# Mutations in a minibinder against a Thermoprotei archaeon pseudouridine synthase

Target, pseudouridine synthase: MKCVEATDSDRDFLRMLLDYNLVPGAGNALDYFDTLELCFSETTAKLRYVKSEWGTIMTIRAGDMHVIPRIPLALTLQRIVPHPKLRVVVADEIADDIPEGGTVFSRHIIEIDSELRAGDEALLVNEHDRLIGVVTLRLSPQEILFFTQGAAGILRERIKKVTK

Starting binder (90 residues): MTLQEYLDLEYELAEWVIKQFIDKDNKEEKEEIKEQTRDILLALYINGIDVTLEEAKEVIKKAFEKDLSIDEVVEIVRKEQGGKKNGKRR

Predicted structure:
């Protein structure tokens, strides 16, 4: 990877990319990060991820510029994007049981932003809007709410819990 | 507080938390603690909550002892600071 500091023009591009990929206003999350670095694949020269002083904030799928938020960005998004936008809400009883890389099942989802689509990245939250992590949807909100069978998505990254 | 001050706190606090809570040959557990410490301080920064190193240690100790979420940590700090009177601080 070759990383370079983002210019003001790069920041404007990233803001637009977040607004397009996630929800209007999501790009305002970048105001919480003073330094951003764009990291490019040395093999393909394509943008692969963005780093901040808090660590990597997003990864980017090069073919279509699909954005996958990382935990630092997801925490910021949860703060600035009002509920229920961008949310997938699971029952409190199972929130701590979903491991990173694990399946989020339709039967556990009690609310979901109706403007999401299959393939979208979203904020997985509990019933109190507390961030669990970032989920990639496999099913649309209609499929999730009307058909209780199936794997609704995959938990890409979760907030770490330290158990004693 | 400035962003750099939060980052300095994060650096110092992560090492302290590891010393308090890990028997310390588990690299994965150390990384999880570092990530949790970072996430807590980022949440405080995002919410505009100033903390001293000692306040941060206190709330993180409570968080690990009581399995508190990040949002619960933020609320505890907010309430404890709201109950204190300090005419000249920070």
């Amino acid at each position: 990877m070759k990383c370079v500091e983002a210019t003001d023009s790069d920041r404007d591009f990233l803001r637009m990319l977040l607004d397009y990929n996630l929800v209007p206003g999501a790009g305002n999350a970048l105001d919480y990060f003073d330094t951003l670095e764009l990291c490019f694949s040395e093999t393909t020269a394509k943008l692969r991820y963005v780093k901040s002083e808090w660590g990597t904030i997003m990864t980017i799928r090069a073919g279509d510029m699909h954005v996958i938020p990382r935990i630092p960005l997801a925490l910021t998004l949860q703060r600035i994007v009002p509920h229920p936008k961008l949310r997938v809400v699971v029952a409190d009883e199972i929130a701590d049981d979903i491991p990173e890389g694990g399946t989020v099942f339709s039967r556990h989802i009690i609310e979901i932003d109706s403007e999401l689509r299959a393939g979208d990245e979203a904020l997985l939250v509990n019933e109190h809007d507390r961030l669990i992590g970032v989920v990639t949807l496999r099913l649309s909100p209609q499929e999730i709410l009307f058909f209780t069978q199936g794997a609704a998505g995959i938990l890409r990254e979760r907030i770490k819990k330290v158990t004693k | 507080m400035t962003l750099q001050e939060y980052l300095d706190l994060e650096y110092e606090l992560a090492e302290w938390v590891i010393k308090q809570f890990i028997d310390k040959d588990n690299k994965e557990e150390k990384e999880e603690i570092k990530e949790q410490t970072r996430d807590i301080l980022l949440a405080l920064y995002i919410n505009g909550i100033d903390v001293t190193l000692e306040e941060a240690k206190e709330v993180i100790k409570k968080a690990f002892e009581k399995d508190l979420s990040i949002d619960e940590v933020v609320e505890i700090v907010r309430k404890e600071q709201g109950g204190k009177k300090n005419g000249k601080r920070r």

No experiments underlie the structures or binding outcomes described here; all are predictions.

## D71S

Compared with the starting binder, which served as the first template, D71S was predicted to bind worse. Binder D71, in helix 4, had packed against target R130, and the mutant could not be placed reliably on the target. Serine is shorter and uncharged, so it may have been a poorer partner for the arginine.

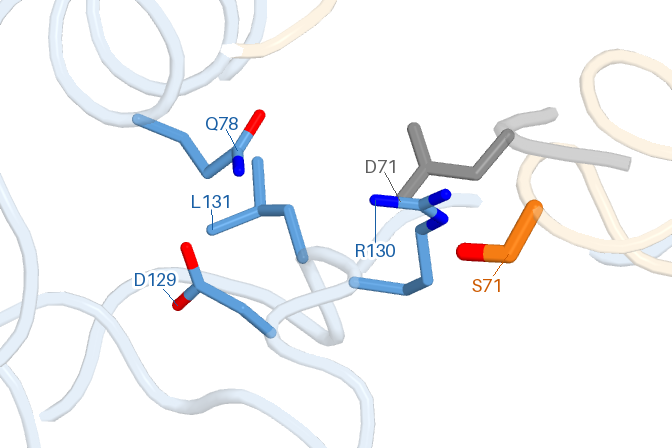
Binder D71S near target Q78, D129, R130 and L131, with the old side chain in gray, the new one in orange and target residues in blue. Here and below, any dashes link polar atoms that lie close in one sampled model; the text counts only contacts that most of the models share.

## Q4K + D67E + D71S

With Q4K + D67E + D71S installed, the binder was expected to be inferior to the template. Its Q4, in helix 1, had made no consistent contact, and loop residue D67 had only grazed target V162 and K164. The binding mode was again uncertain. D71S, already unfavorable alone, could have accounted for the loss.

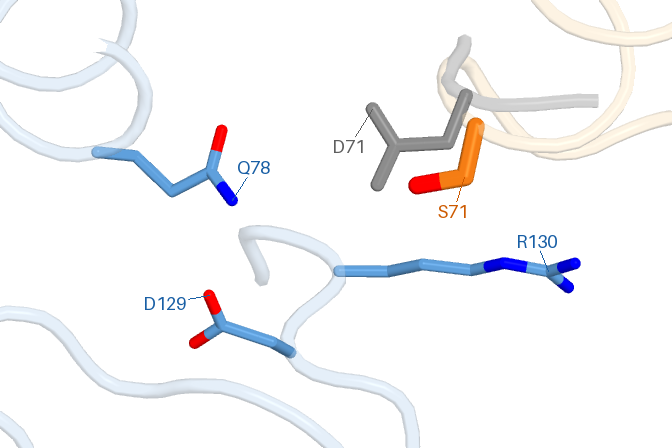
D71S beside target Q78, D129 and R130, with the mutant superposed on the template's pose.

## N86D

For N86D, the computed result was a loss of binding relative to the template. Binder N86 lay in a loop near the C terminus without lasting target contact, yet the mutant had no dependable pose. The contacts did not explain this result.

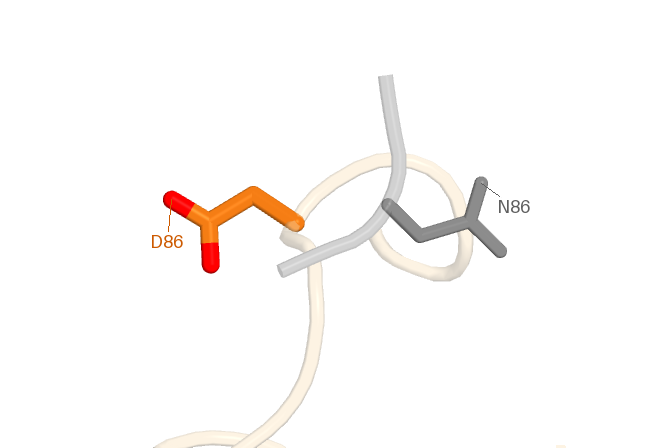
N86D superposed on the template's pose, with no target residue near enough to draw.

## N47Y + D67E

Introducing N47Y + D67E was predicted to lower binding. Binder N47, in helix 2, had hydrogen-bonded to and packed against target R79, whereas D67 was peripheral. The mutant's placement was unresolved. Exchanging a compact amide for a bulky ring may have disrupted the hydrogen bond, although this pair did not separate the mutations.

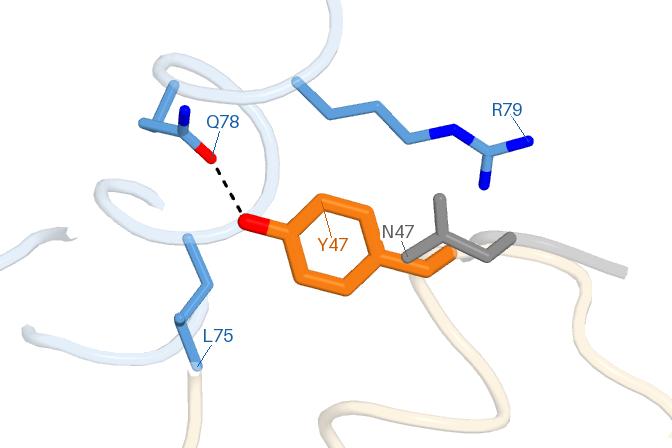
N47Y beside target L75, Q78 and R79.

## D39F + Y45V + S69Q

According to the prediction, D39F + Y45V + S69Q made the binder worse at holding the target. In binder helix 2, D39 had packed against target L75, and Y45 against target Y32 and W54. Binder S69, in a loop, had only brushed target R130. No reliable complex emerged. Valine would offer those aromatic residues much less surface than tyrosine, but no mutation could be singled out.

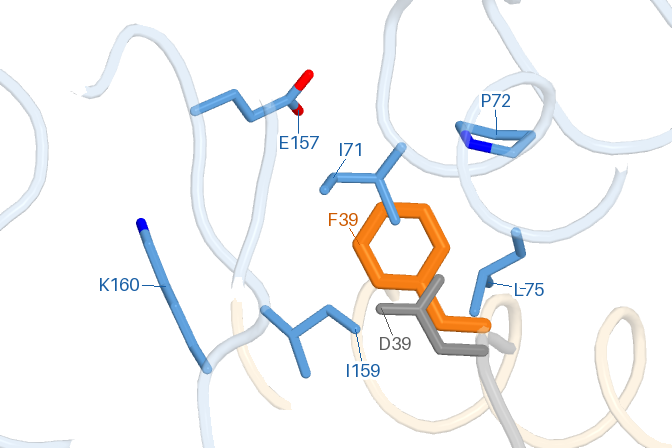
D39F among target I71, P72, L75, E157, I159 and K160.

## N47Y

N47Y alone ranked below the template in predicted binding. The mutant had no well-defined pose, so this mutation was sufficient for a loss without D67E. Tyrosine probably could not reproduce the short-reach hydrogen bond from binder N47 to target R79.

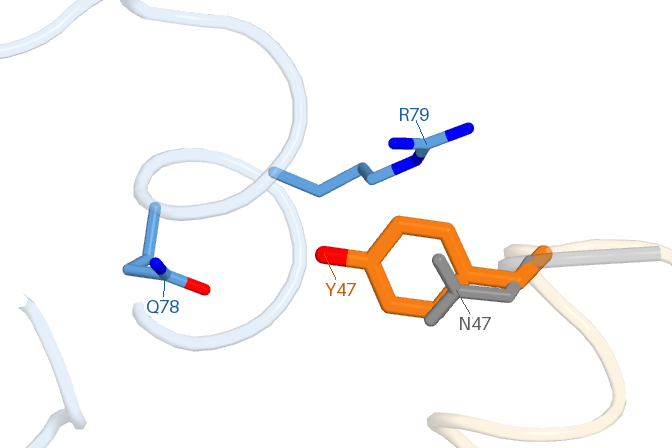
N47Y beside target Q78 and R79, with the mutant superposed on the template's pose.

## R38E + I46V + D67T

Carrying R38E + I46V + D67T, the binder was modelled as weaker than the template. In its helix 2, R38 had packed against target W54 and P72, and I46 against target Y32, L75, T76 and R79. The mutant's orientation remained uncertain. Charge reversal at binder position 38 or reduced packing at 46 could have contributed, and an effect of the peripheral D67T was not excluded.

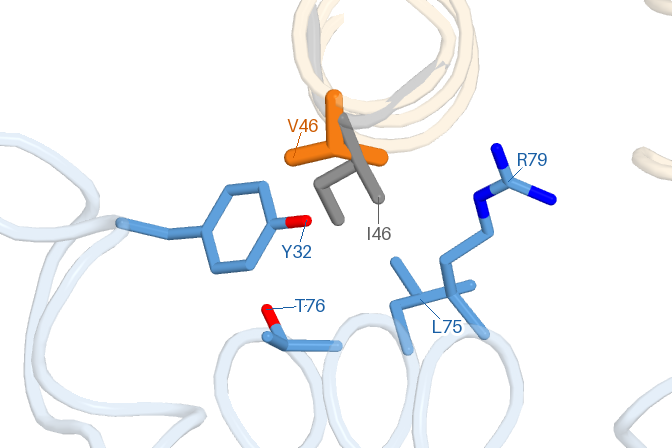
I46V beside target Y32, L75, T76 and R79, with the mutant superposed on the template's pose.

## R38S + D39Y + D67E

For R38S + D39Y + D67E, the prediction was a gain in binding, and this mutant became the template. Binder Y39 packed against target I71, P72 and L75, where aspartate had reached only L75. Binder S38 gave up the arginine's packing and just grazed target W54, while binder E10 began to pack against that tryptophan. Binder E67 remained marginal, near target V162, T163 and K164.

An aromatic ring plausibly suited this nonpolar patch better than a carboxylate, and the small serine may have made room for it. However, none of these mutations was tested alone, and phenylalanine at position 39 had been part of a losing combination, so a ring there did not guarantee a gain.

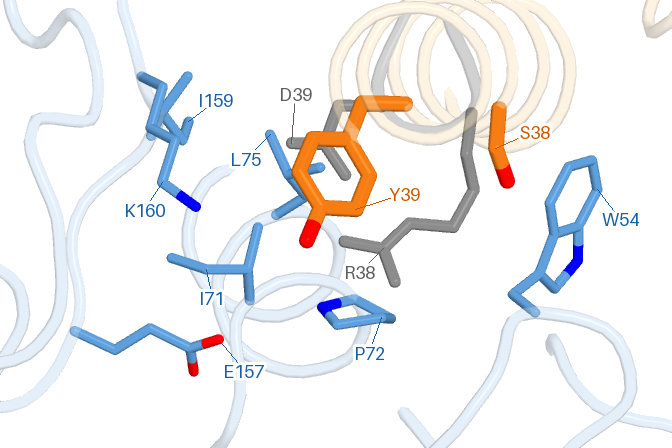
D39Y and R38S with target W54, I71, P72, L75, E157, I159 and K160.

## L3F + I46F

Introducing L3F + I46F was expected to lower binding sharply. In the new template, binder L3 of helix 1 had packed against target F33, D34 and W54, and binder I46 had still lain against target Y32, L75, T76 and R79. The mutant could not be positioned with confidence. Either phenylalanine may have been too bulky for its site.

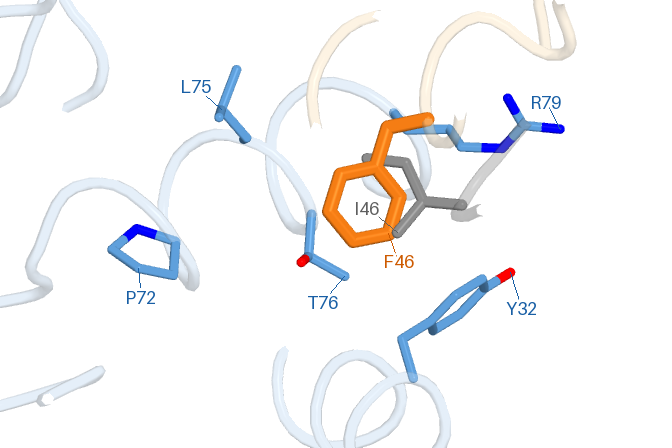
I46F among target Y32, P72, L75, T76 and R79.

## L3N

According to the prediction, L3N made the binder far better at holding the target, and it was carried forward. Where leucine had only packed, binder N3 hydrogen-bonded to target D34, E53 and W54 while still packing against D34. The backbone of binder I46 also gained a hydrogen bond to target R79, although binder E10 lost its packing on target W54.

As the only change, L3N accounted for the gain. The likely reason was that this acidic edge of the site offered polar partners, which an amide can satisfy and a hydrocarbon side chain cannot.

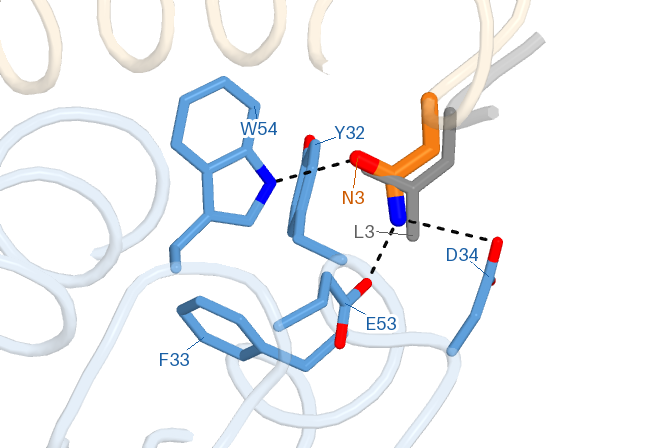
L3N beside target Y32, F33, D34, E53 and W54.

## E32T + I33L

E32T + I33L ranked above the template in predicted binding and replaced it. Both positions lay in binder helix 2. There, E32 had made no persistent contact, whereas T32 lightly touched target K160, K161 and V162. Binder L33 packed against target V162, as isoleucine had.

Elsewhere, binder E10 regained its packing on target W54, and binder D71 gained a hydrogen bond to target Q78. The small local changes suggested that the binder had settled slightly differently across the interface, but neither mutation could be credited individually.

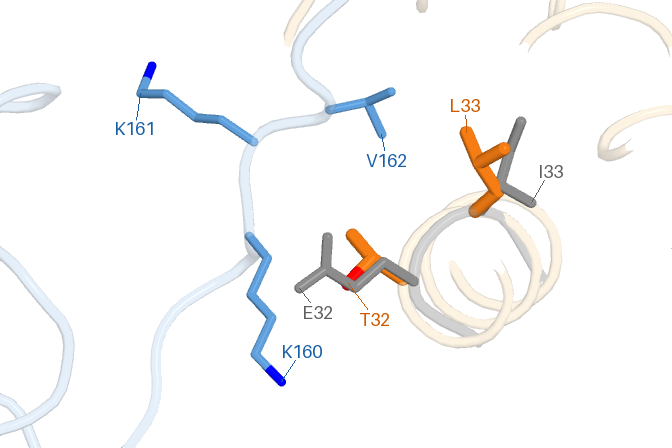
E32T and I33L beside target K160, K161 and V162.

## L7V + L42F + D71S

With L7V + L42F + D71S installed, the binder was predicted to be far inferior to the template. Binder V7, in helix 1, kept the leucine's contacts with target E53 and W54. Binder F42, in helix 2, added target F33 and L75 to the existing packing on W54 and P72. However, binder Y39 lost contact with target L75, and binder I46 with target T76, suggesting that the larger ring had displaced its neighbors.

Binder S71 still packed against target R130 but lacked the aspartate's hydrogen bonds to target Q78 and the L131 backbone. This agreed with the earlier loss for D71S alone, although each mutation's share here was unknown.

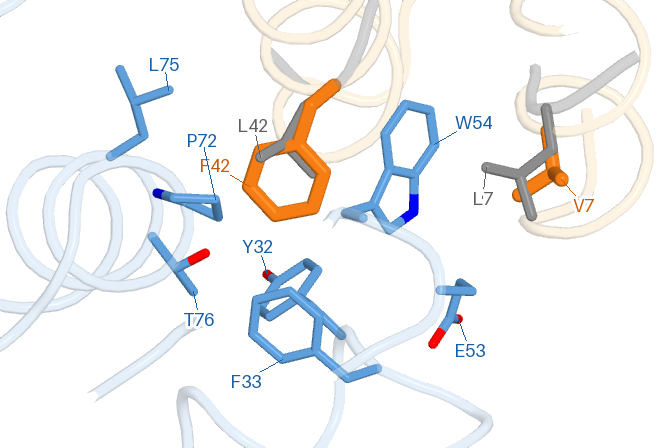
L42F and L7V with target Y32, F33, E53, W54, P72, L75 and T76.

## L7Q + L41V + E65D

For L7Q + L41V + E65D, computed binding fell short of the template. Binder Q7 still packed against target E53 and W54, and binder V41, in helix 2, still met W54. In binder helix 3, a backbone hydrogen bond from E65 to target K164 gave way to a salt bridge from D65. Binder D71 lost its hydrogen bond to target Q78.

The more polar glutamine and smaller valine may have covered the tryptophan less well despite retaining contact. The new salt bridge did not offset the combined changes.

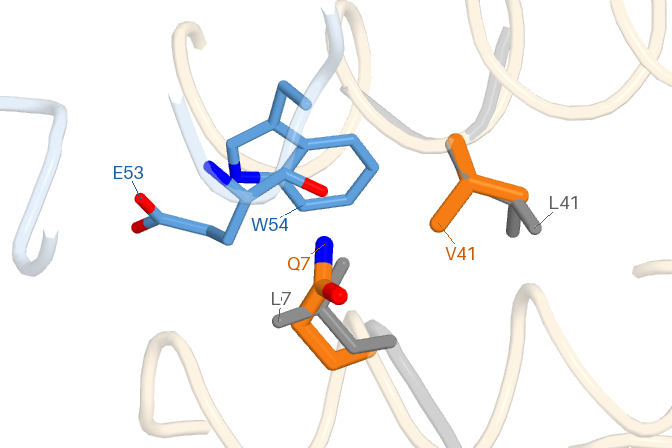
L7Q and L41V beside target E53 and W54.

## E29A

Introducing E29A was predicted to leave binding about the same, and the template was retained. Neither glutamate nor alanine at this position in binder helix 2 made sustained contact with the target, consistent with the neutral result.

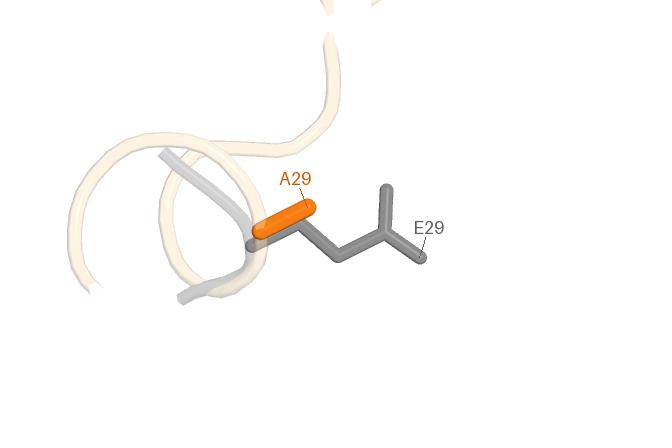
E29A, with no target residue close enough to be shown.

## G83L

According to the prediction, G83L made the binder no appreciably better or worse at holding the target, and it was not adopted. The position lay in a loop near the binder's C terminus, where neither glycine nor leucine consistently engaged the target.

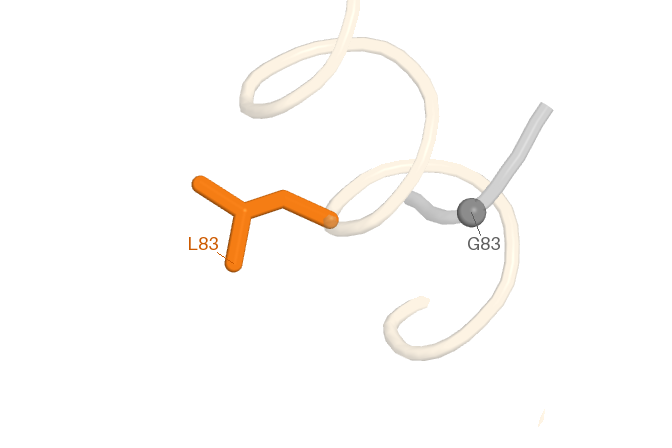
G83L, with the template superposed on the mutant's pose and no target residue within drawing range.

## Final design

The best design carried L3N + E32T + I33L + R38S + D39Y + D67E. It was predicted to bind far better than the starting binder, and its interface was modelled with confidence.

Final sequence: MTNQEYLDLEYELAEWVIKQFIDKDNKEEKETLKEQTSYILLALYINGIDVTLEEAKEVIKKAFEKELSIDEVVEIVRKEQGGKKNGKRR

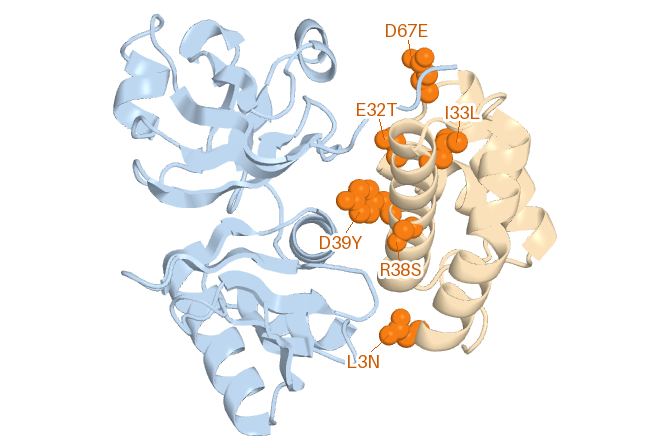
The final complex, with the target in pale blue, the binder in pale orange and side chains that differ from the start as orange spheres.

## What the target wants from a binder

The predictions favored a largely nonpolar center. Binder Y6, L7, L41, L42 and Y45 packed around target W54, with Y45 also packing against target Y32 and hydrogen-bonding to its backbone. Binder Y39, introduced alongside the small S38, covered target I71, P72 and L75, and binder I46 met target Y32, L75, T76 and R79. Further out, hydrophobic binder L33 and F64 rested on target V162, and binder I70 on target I159.

At the edges, the predictions favored short polar side chains, and single mutations gave the clearest evidence. These were asparagine at binder position 3 for target D34, E53 and W54, asparagine at 47 for target R79, and aspartate at 71 for target Q78, R130 and the L131 backbone. Salt bridges from binder E72 and E75 to target R130, and from binder E35 to target K160, were also present but were not tested.

The predictions argued against D71S, N47Y and, for unexplained reasons, N86D. They also disfavored combinations that put phenylalanine at binder positions 3, 42 or 46, or smaller or more polar residues at 7, 41, 45 or 46, although those mutations were never isolated. Added contacts were not enough when neighboring packing and hydrogen bonds were lost.